# Fitting an antibody to a Ras-GEF N-terminal domain

The starting design was an antibody Fv with no reliably predicted position on its target, the N-terminal Ras-GEF domain of Ras guanine nucleotide exchange factor I from Dictyostelium discoideum.

Target: LGPQVKAASLNKLVILLTPENNHDLEYTKTFLLMYQSFTTPEILLQKLIQRYHVPQKAGQSVAEWRQRSTHIQLRVLNVLKTWIKDYFSDFSEKLILAIKSLLESMRQTGNMSYAKVISDALNSGL

Starting design: VH: QVQLVQSGAEVKKPGASVKVSCKAFGYTFTNYLIHWVRQAPGQGLEWVGWILPAGNVANYAQKFQGRVTMTRDTSISTAYMELSRLRSDDTAVYYCARANPKDRALAIWGQGTMVTVSS VL: DIQMTQSPSSVSASVGDRVTIACRASESVLSFLNWYQQRPGKAPQLLIYAASSLQSGVPSRFSGSGSGTDFTLTINSLQPEDFATYYCQQSATMTYTFGGGTKLEIK

Predicted complex (target, then binder):
Amino acid sequence: LGPQVKAASLNKLVILLTPENNHDLEYTKTFLLMYQSFTTPEILLQKLIQRYHVPQKAGQSVAEWRQRSTHIQLRVLNVLKTWIKDYFSDFSEKLILAIKSLLESMRQTGNMSYAKVISDALNSGL
Amino acid sequence: QVQLVQSGAEVKKPGASVKVSCKAFGYTFTNYLIHWVRQAPGQGLEWVGWILPAGNVANYAQKFQGRVTMTRDTSISTAYMELSRLRSDDTAVYYCARANPKDRALAIWGQGTMVTVSS
Amino acid sequence: DIQMTQSPSSVSASVGDRVTIACRASESVLSFLNWYQQRPGKAPQLLIYAASSLQSGVPSRFSGSGSGTDFTLTINSLQPEDFATYYCQQSATMTYTFGGGTKLEIK
């Protein structure tokens, strides 16, 4: 029960951070200020990357899945941009490499504008 | 001055529920986790769980899963812990505490709320 | 959950003595180990965070050491106000656990 409950609670926090619909900018700022109270930068990035790769649900058309994915991916981008721009000291060299790997994934799937948002944020922090 | 002020002592019968409140002063309530820790008479400290007030999301110790619910009202900077299906071994002082970011230490404690469960 | 084993469960000592209290975690908690003091009838108070960092306002006779699984709280030159119960607590995971406590009594 303990590990499953812990994982579900953190997953819920990440879903609240990257909602399909309503976007709460104040929640994002508060979360990034205090998330190290219950997790680490390494784990948060893992959860954000997982959230970015939205699975297609059974019975969901490609068009429905793509629209849902776009909304969630834009939320993940906003969180990453804010985190890199305003909390850059949270990022180790290992984490920066993980973000660059995500950038390459974005480019390979045709999401060049997403990659630009993140690379611009990285360049301004460096 | 940062402080946490808890509701008063409660006496309950087995099978009932109790809801303890913890009002925060002197800081931005939604920026910090609130933890709940209990201590039975003559016993050690036992972690019950935490709540993230900004998201109204909580995490509980396995022992309390299914019996405890942590909530909050951000308009009055107050966290709550409700414990249901009370037993005599739930008799304890219940503390709320604010965790520091990053080091996660419990630096600010409420005064405690005695909950007595007796027939 | 990470088990925290604290020893001894009690210790008798005199003012001026040096006391060492041990805390062992069942798996590594890195440096996410905190120490608390609790006087009878009072809420706990934070002494040491991050294994070895002294909380503001805590006298320098208190010190913490260790990392991973084995940790120590040391009190040099005990004072009358130090007779209390001491708890270690891990904050490495989303579920915290406390040690069983060590009661420090006047000899």

All structures and binding effects described here were computed, not measured. Each variant was built on the best design so far, called the reference, and compared with it. Numbering runs sequentially along each chain, with antibody residues marked heavy or light.

## The heavy and light loops

The first variant, heavy L33Q/K102L, changed CDR-H1 and CDR-H3, where the old residues had no assignable contacts. It ranked as poorly as the start. Trading a leucine for a polar residue in one loop and a charge for a leucine in the other left the antibody unplaced.

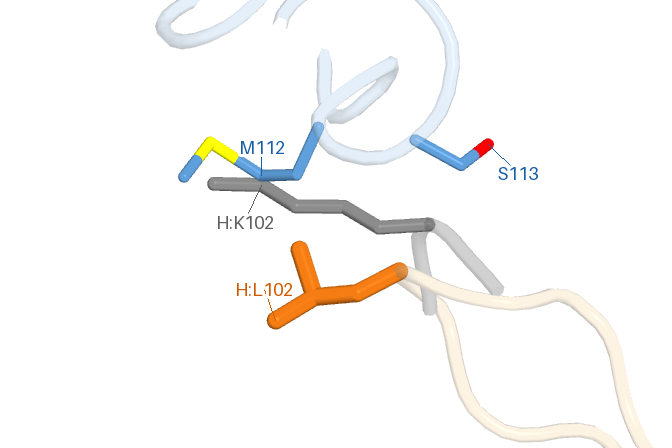
Heavy K102L near target Met112 and Ser113, with the old binder overlaid on the new pose, the old side chain gray, the new one orange and target residues blue. Throughout, dashed lines are the polar contacts of just the one model drawn; the discussion ignores those that don't recur across predictions.

Heavy N31K/A54G/R104K altered all three heavy loops, again at residues without known partners. The ranking stayed just as low. No dependable pose emerged, and the start remained the reference.

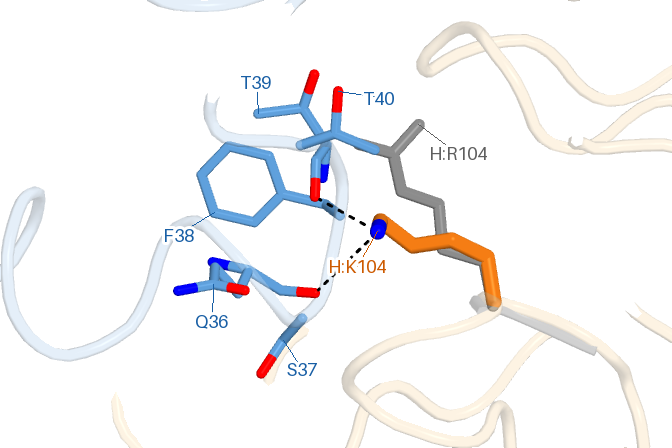
Heavy R104K beside target Gln36 through Thr40, with the old binder overlaid on the new pose.

The next variant combined heavy G55K with light F32Y/T93G, also at positions with no defined contacts. It ranked far higher and became the reference. The antibody now had a defined pose, in which heavy Lys55 formed a salt bridge with target Asp24 and lay against target Tyr27. Light Tyr32 and Gly93 grazed target Thr40 and Phe38, respectively. Lysine plausibly suited its spot, offering a charged tip to the acid and a hydrocarbon stem to the ring, but the gain belonged to the three mutations together.

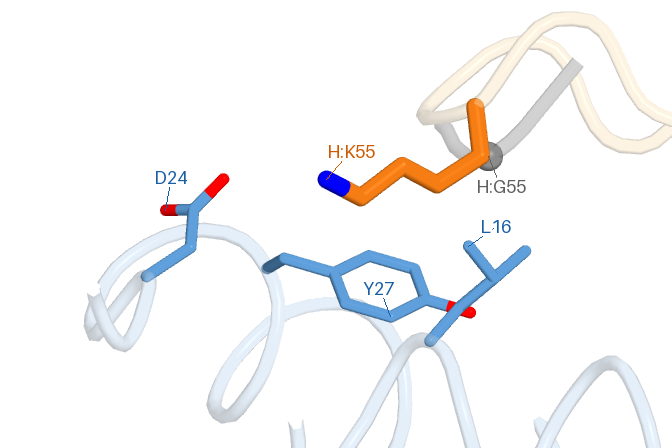
Heavy G55K with target Leu16, Asp24 and Tyr27.

## Along the target helix from Tyr27 to Phe38

Heavy N31L/L33T/K102N replaced residues facing a target helix. Heavy Asn31 had touched target Leu33, heavy Leu33 had covered target Met34, Ser37 and Phe38, and heavy Lys102 had rested on target Gln36. The variant was predicted to bind far more weakly, and its pose became uncertain. Small, polar threonine may have been a poor cover for methionine and phenylalanine, although that mutation was never tested alone.

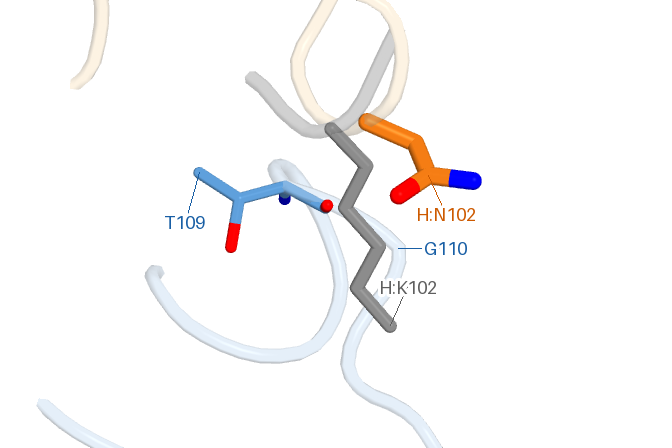
Heavy K102N near target Thr109 and Gly110, with the old binder overlaid on the new pose.

Heavy N31I/P101N changed the asparagine beside target Leu33 and a proline whose backbone hydrogen-bonded to target Ser37. Predicted binding was about the same, so the reference stood. Heavy Ile31 leaned on target Thr30, while heavy Asn101 kept the backbone bonds, added a side-chain bond to target Ser37 and touched target Met34. The added bond may only have repaid the cost of taking a polar group out of water.

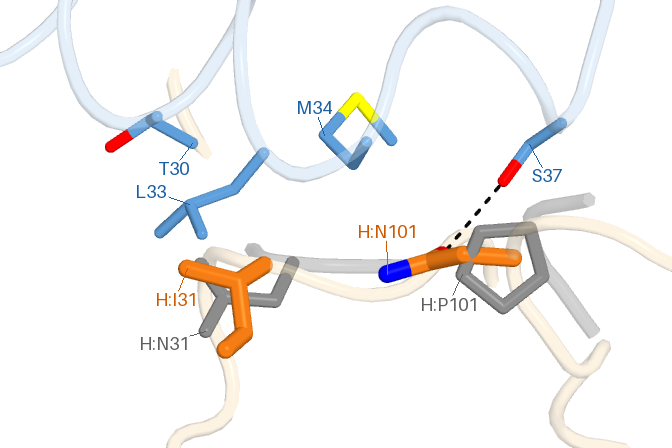
Heavy N31I/P101N with target Thr30, Leu33, Met34 and Ser37.

Then came heavy A54K/K55Y/R104N. Heavy Ala54 and Lys55 had both met target Tyr27, with the lysine also pairing with target Asp24. Heavy Arg104 had stretched along target Gln36, Ser37 and Phe38, hydrogen-bonding to the target backbone at Gln36 and Thr39. This variant ranked far lower and could not be placed with confidence. Asparagine probably lacked the reach to replace arginine, though the CDR-H2 mutations may also have contributed.

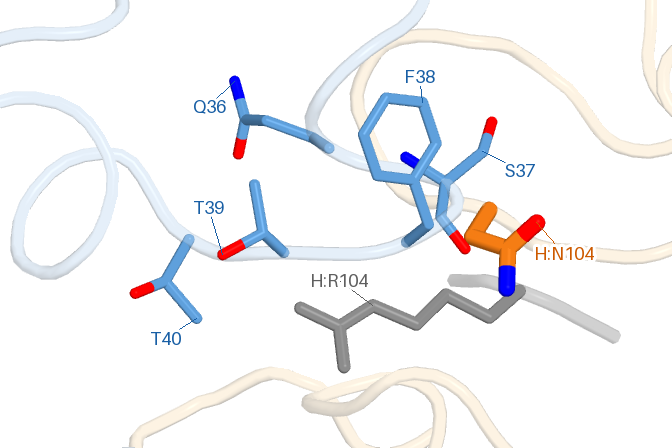
Heavy R104N beside target Gln36 through Thr40.

## CDR-L3 and CDR-H2 around target Phe38

Light G93T/Y96P changed residues that had only brushed target Phe38 and Ser37, respectively. It underperformed the reference in silico. Neither new residue held a lasting contact, while heavy Gln65 and Thr69 reached target Val5 and Gln4. Because the old contacts were so faint, an altered CDR-L3 shape seemed a likely cause: removing glycine and adding proline both restrict a backbone.

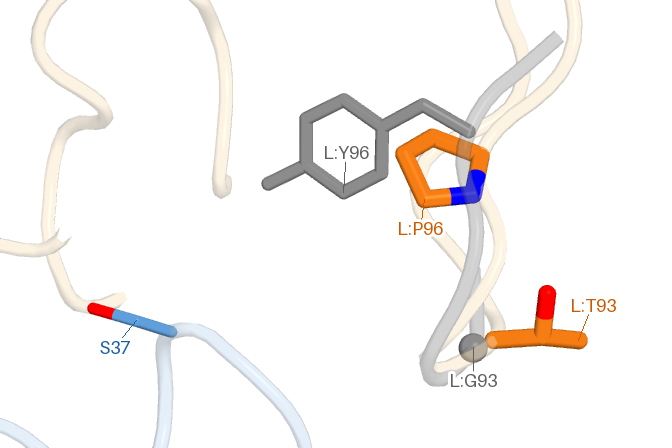
Light G93T/Y96P with target Ser37.

Heavy L52M was paired with light Y96W. The leucine had sat against target Tyr27 and Met34, and the tyrosine had skimmed target Ser37. Predicted to bind slightly more tightly, this variant became the reference. Heavy Met52 kept both neighbors and also reached target Phe38, whereas light Trp96 stayed at the fringe of target Ser37. Elsewhere, heavy Pro101 met target Met34 and heavy Lys102 formed a salt bridge with target Asp90. The longer, flexible methionine may have fitted the hydrophobic patch better, but its effect was not separated from the tryptophan's.

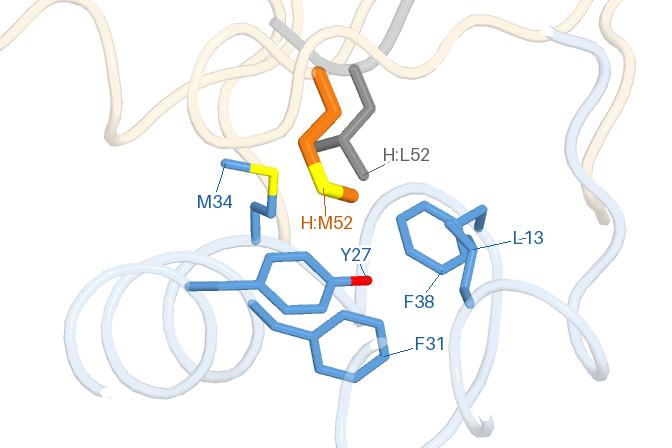
Heavy L52M among target Leu13, Tyr27, Phe31, Met34 and Phe38.

## The edges of CDR-H1 and CDR-H2

Heavy N31V/A58R replaced the asparagine next to target Leu33 and an alanine that shared a backbone hydrogen bond with target Ala8. The pair was expected to hurt binding. Heavy Val31 still touched target Leu33, but heavy Arg58 found no stable partner, and heavy Met52 lost target Tyr27. The bulky arginine may have kept the two backbones apart.

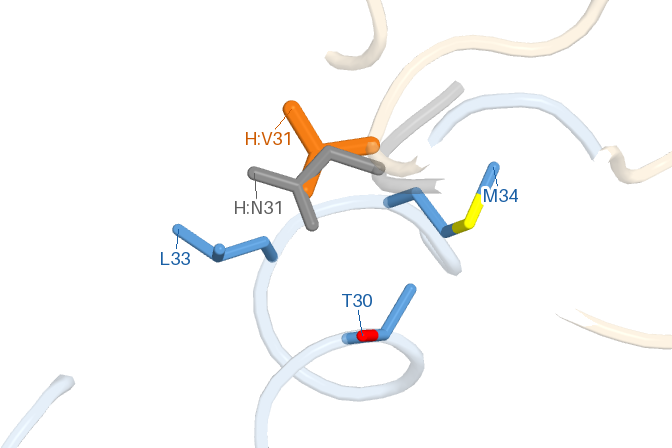
Heavy N31V with target Thr30, Leu33 and Met34.

Heavy N31Q/N56E revisited the same neighbor of target Leu33, along with an asparagine that had no regular contact. The ranking hardly moved, and neither mutation was kept. Heavy Gln31 preserved the contact and heavy Glu56 remained unengaged, suggesting some tolerance for polar replacements at both positions.

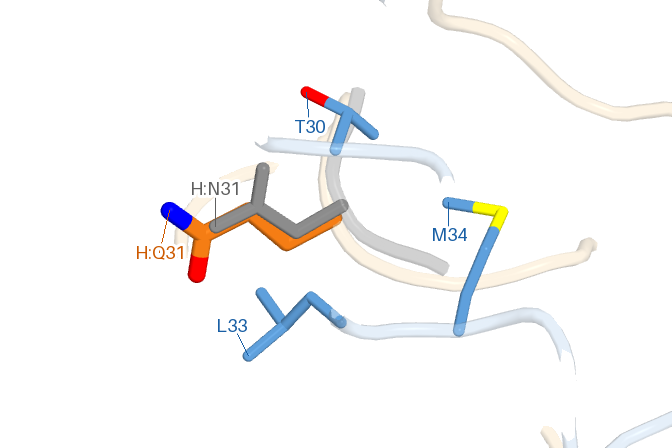
Heavy N31Q with target Thr30, Leu33 and Met34.

Another variant joined heavy A54H/A58L to light G93E. Heavy Ala54 had touched target Thr30, heavy Ala58 had bonded to the backbone of target Ala8, and light Gly93 had grazed target Ser37 and Phe38. The result ranked lower, with a shifted pose. Heavy His54 hydrogen-bonded to target Asp24 and met target Glu26 and Tyr27, and light Glu93 reached target Pro3. However, heavy Leu58 held no contact, and heavy Pro101 lost its bond to the backbone of target Ser37. Enlarging three small residues may have pushed the antibody out of a better seat.

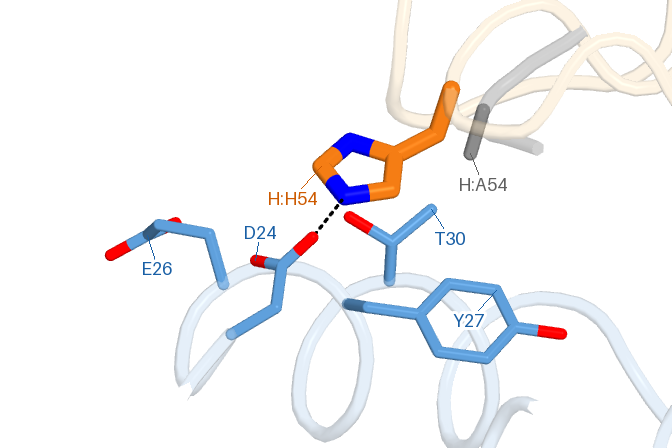
Heavy A54H with target Asp24, Glu26, Tyr27 and Thr30.

## The base of CDR-H3

Heavy A99V/A107D changed alanines at either end of CDR-H3, neither in sustained contact with the target. It outperformed the reference in silico and replaced it. Heavy Val99 and Leu33 now pressed against target Ser37, while heavy Asp107 stayed clear of the target. Heavy Lys102 lost target Gln36 and Asp90, and heavy Pro101 lost its bond to the backbone of target Ser37. Valine may have filled a small gap, or aspartate may have steadied the loop; the variant could not distinguish these explanations.

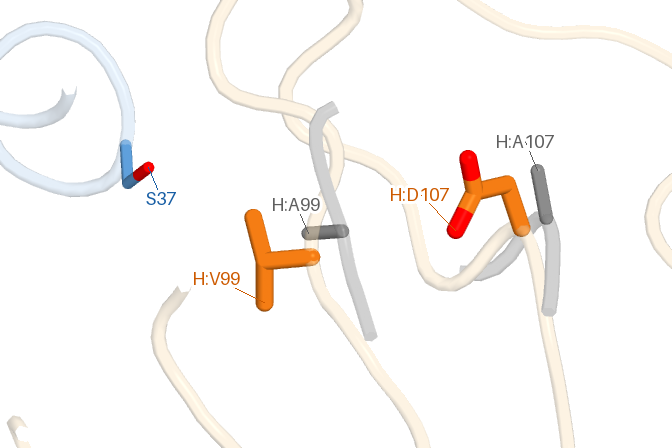
Heavy A99V/A107D with target Ser37.

## CDR-L3, CDR-H2 and CDR-L1

Light A92N/G93T replaced an alanine with no consistent partner and the glycine skirting target Ser37 and Phe38. It was predicted to bind more weakly. Neither new residue engaged the target. Heavy Ala58 and Asn59 gained backbone bonds to target Val5, but heavy Met52 and Val57 lost target Leu13. The light-chain mutations may have disturbed hydrophobic packing across the interface.

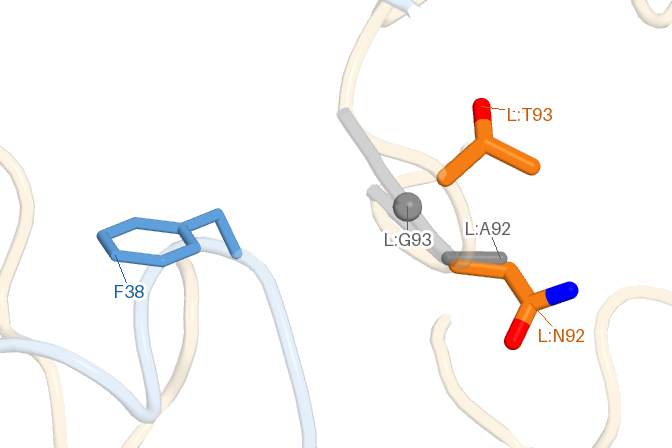
Light A92N/G93T with target Phe38.

Heavy N59D came with light M94F. The asparagine had lacked a stable contact, while the methionine had rested on target Ser9 and Phe38. The combination ranked lower. Light Phe94 spread over target Ala8, Ser9, Leu10, Leu13 and Phe38, and heavy Asp59 touched target Ala7. Meanwhile, heavy Lys55 lost its salt bridge and heavy Val57 lost target Leu13. The ring may have crowded CDR-H2, or the new charge may have been costly beside a nonpolar residue.

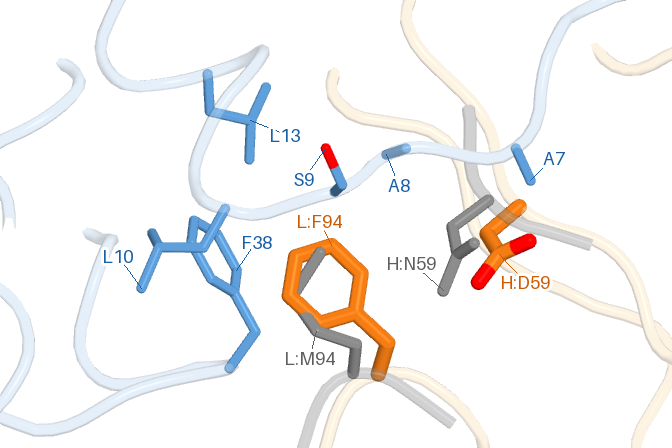
Light M94F and heavy N59D with target Ala7 through Leu10, Leu13 and Phe38.

Heavy K55G with light L30Y removed the lysine that met target Asp24 and Tyr27 and replaced a leucine with no regular contact. Predicted binding was essentially unchanged, and the reference was retained. The pose shifted: heavy Gly55 brushed target Glu26 and Thr30, heavy Pro53 settled onto target Thr30 and Met34, and light Tyr30 stayed unengaged. The new packing may have offset the lost salt bridge, which appeared dispensable in this setting.

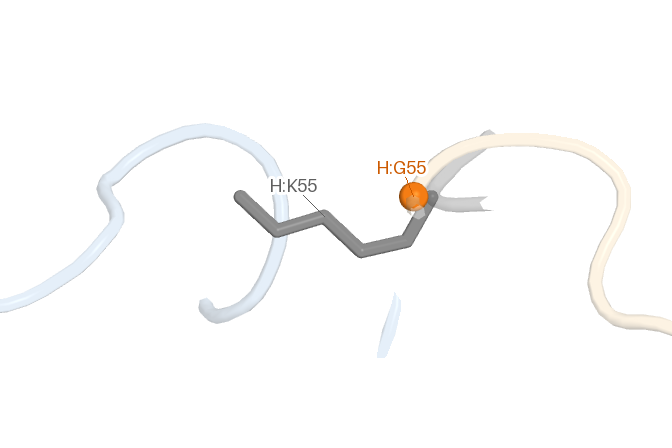
Heavy K55G, with the old binder overlaid on the new pose and no target residue close enough to draw.

## The interface as a whole

The best design carried heavy L52M/G55K/A99V/A107D and light F32Y/T93G/Y96W. It ranked far higher than the start, and its interface was predicted with moderate confidence.

Final design: VH: QVQLVQSGAEVKKPGASVKVSCKAFGYTFTNYLIHWVRQAPGQGLEWVGWIMPAKNVANYAQKFQGRVTMTRDTSISTAYMELSRLRSDDTAVYYCARVNPKDRALDIWGQGTMVTVSS VL: DIQMTQSPSSVSASVGDRVTIACRASESVLSYLNWYQQRPGKAPQLLIYAASSLQSGVPSRFSGSGSGTDFTLTINSLQPEDFATYYCQQSAGMTWTFGGGTKLEIK

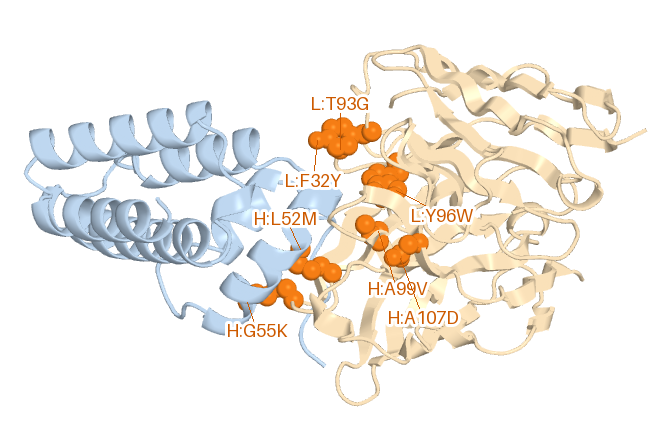
The final complex, with the target pale blue, the binder pale orange and side chains that differ from the start as orange spheres.

The predictions favored hydrophobic cover for target Met34 and Phe38 and their neighbors Leu13 and Tyr27. Heavy Leu33, Met52, Val57 and Pro101 and light Met94 supplied it with nonaromatic side chains. At the helix end, the favored arrangement had compact heavy Val99 against target Ser37 and a long hydrogen-bond donor, heavy Arg104, reaching the target backbone at Gln36 and Thr39. Heavy Lys55 suited target Asp24 but was replaceable in one combination, and heavy position 31 accepted isoleucine or glutamine.

The predictions also favored keeping heavy Ala54, heavy Ala58 and light Gly93 small, since every variant that enlarged them ranked lower. The steepest losses came in variants that put a shorter polar residue in place of heavy Leu33 or Arg104. These patterns all came from combined mutations, so no single position's role was proven. Extra contacts alone were a poor guide: variants that reached toward the target's N-terminus while loosening CDR-H2's hold on target Leu13 were predicted to bind more weakly.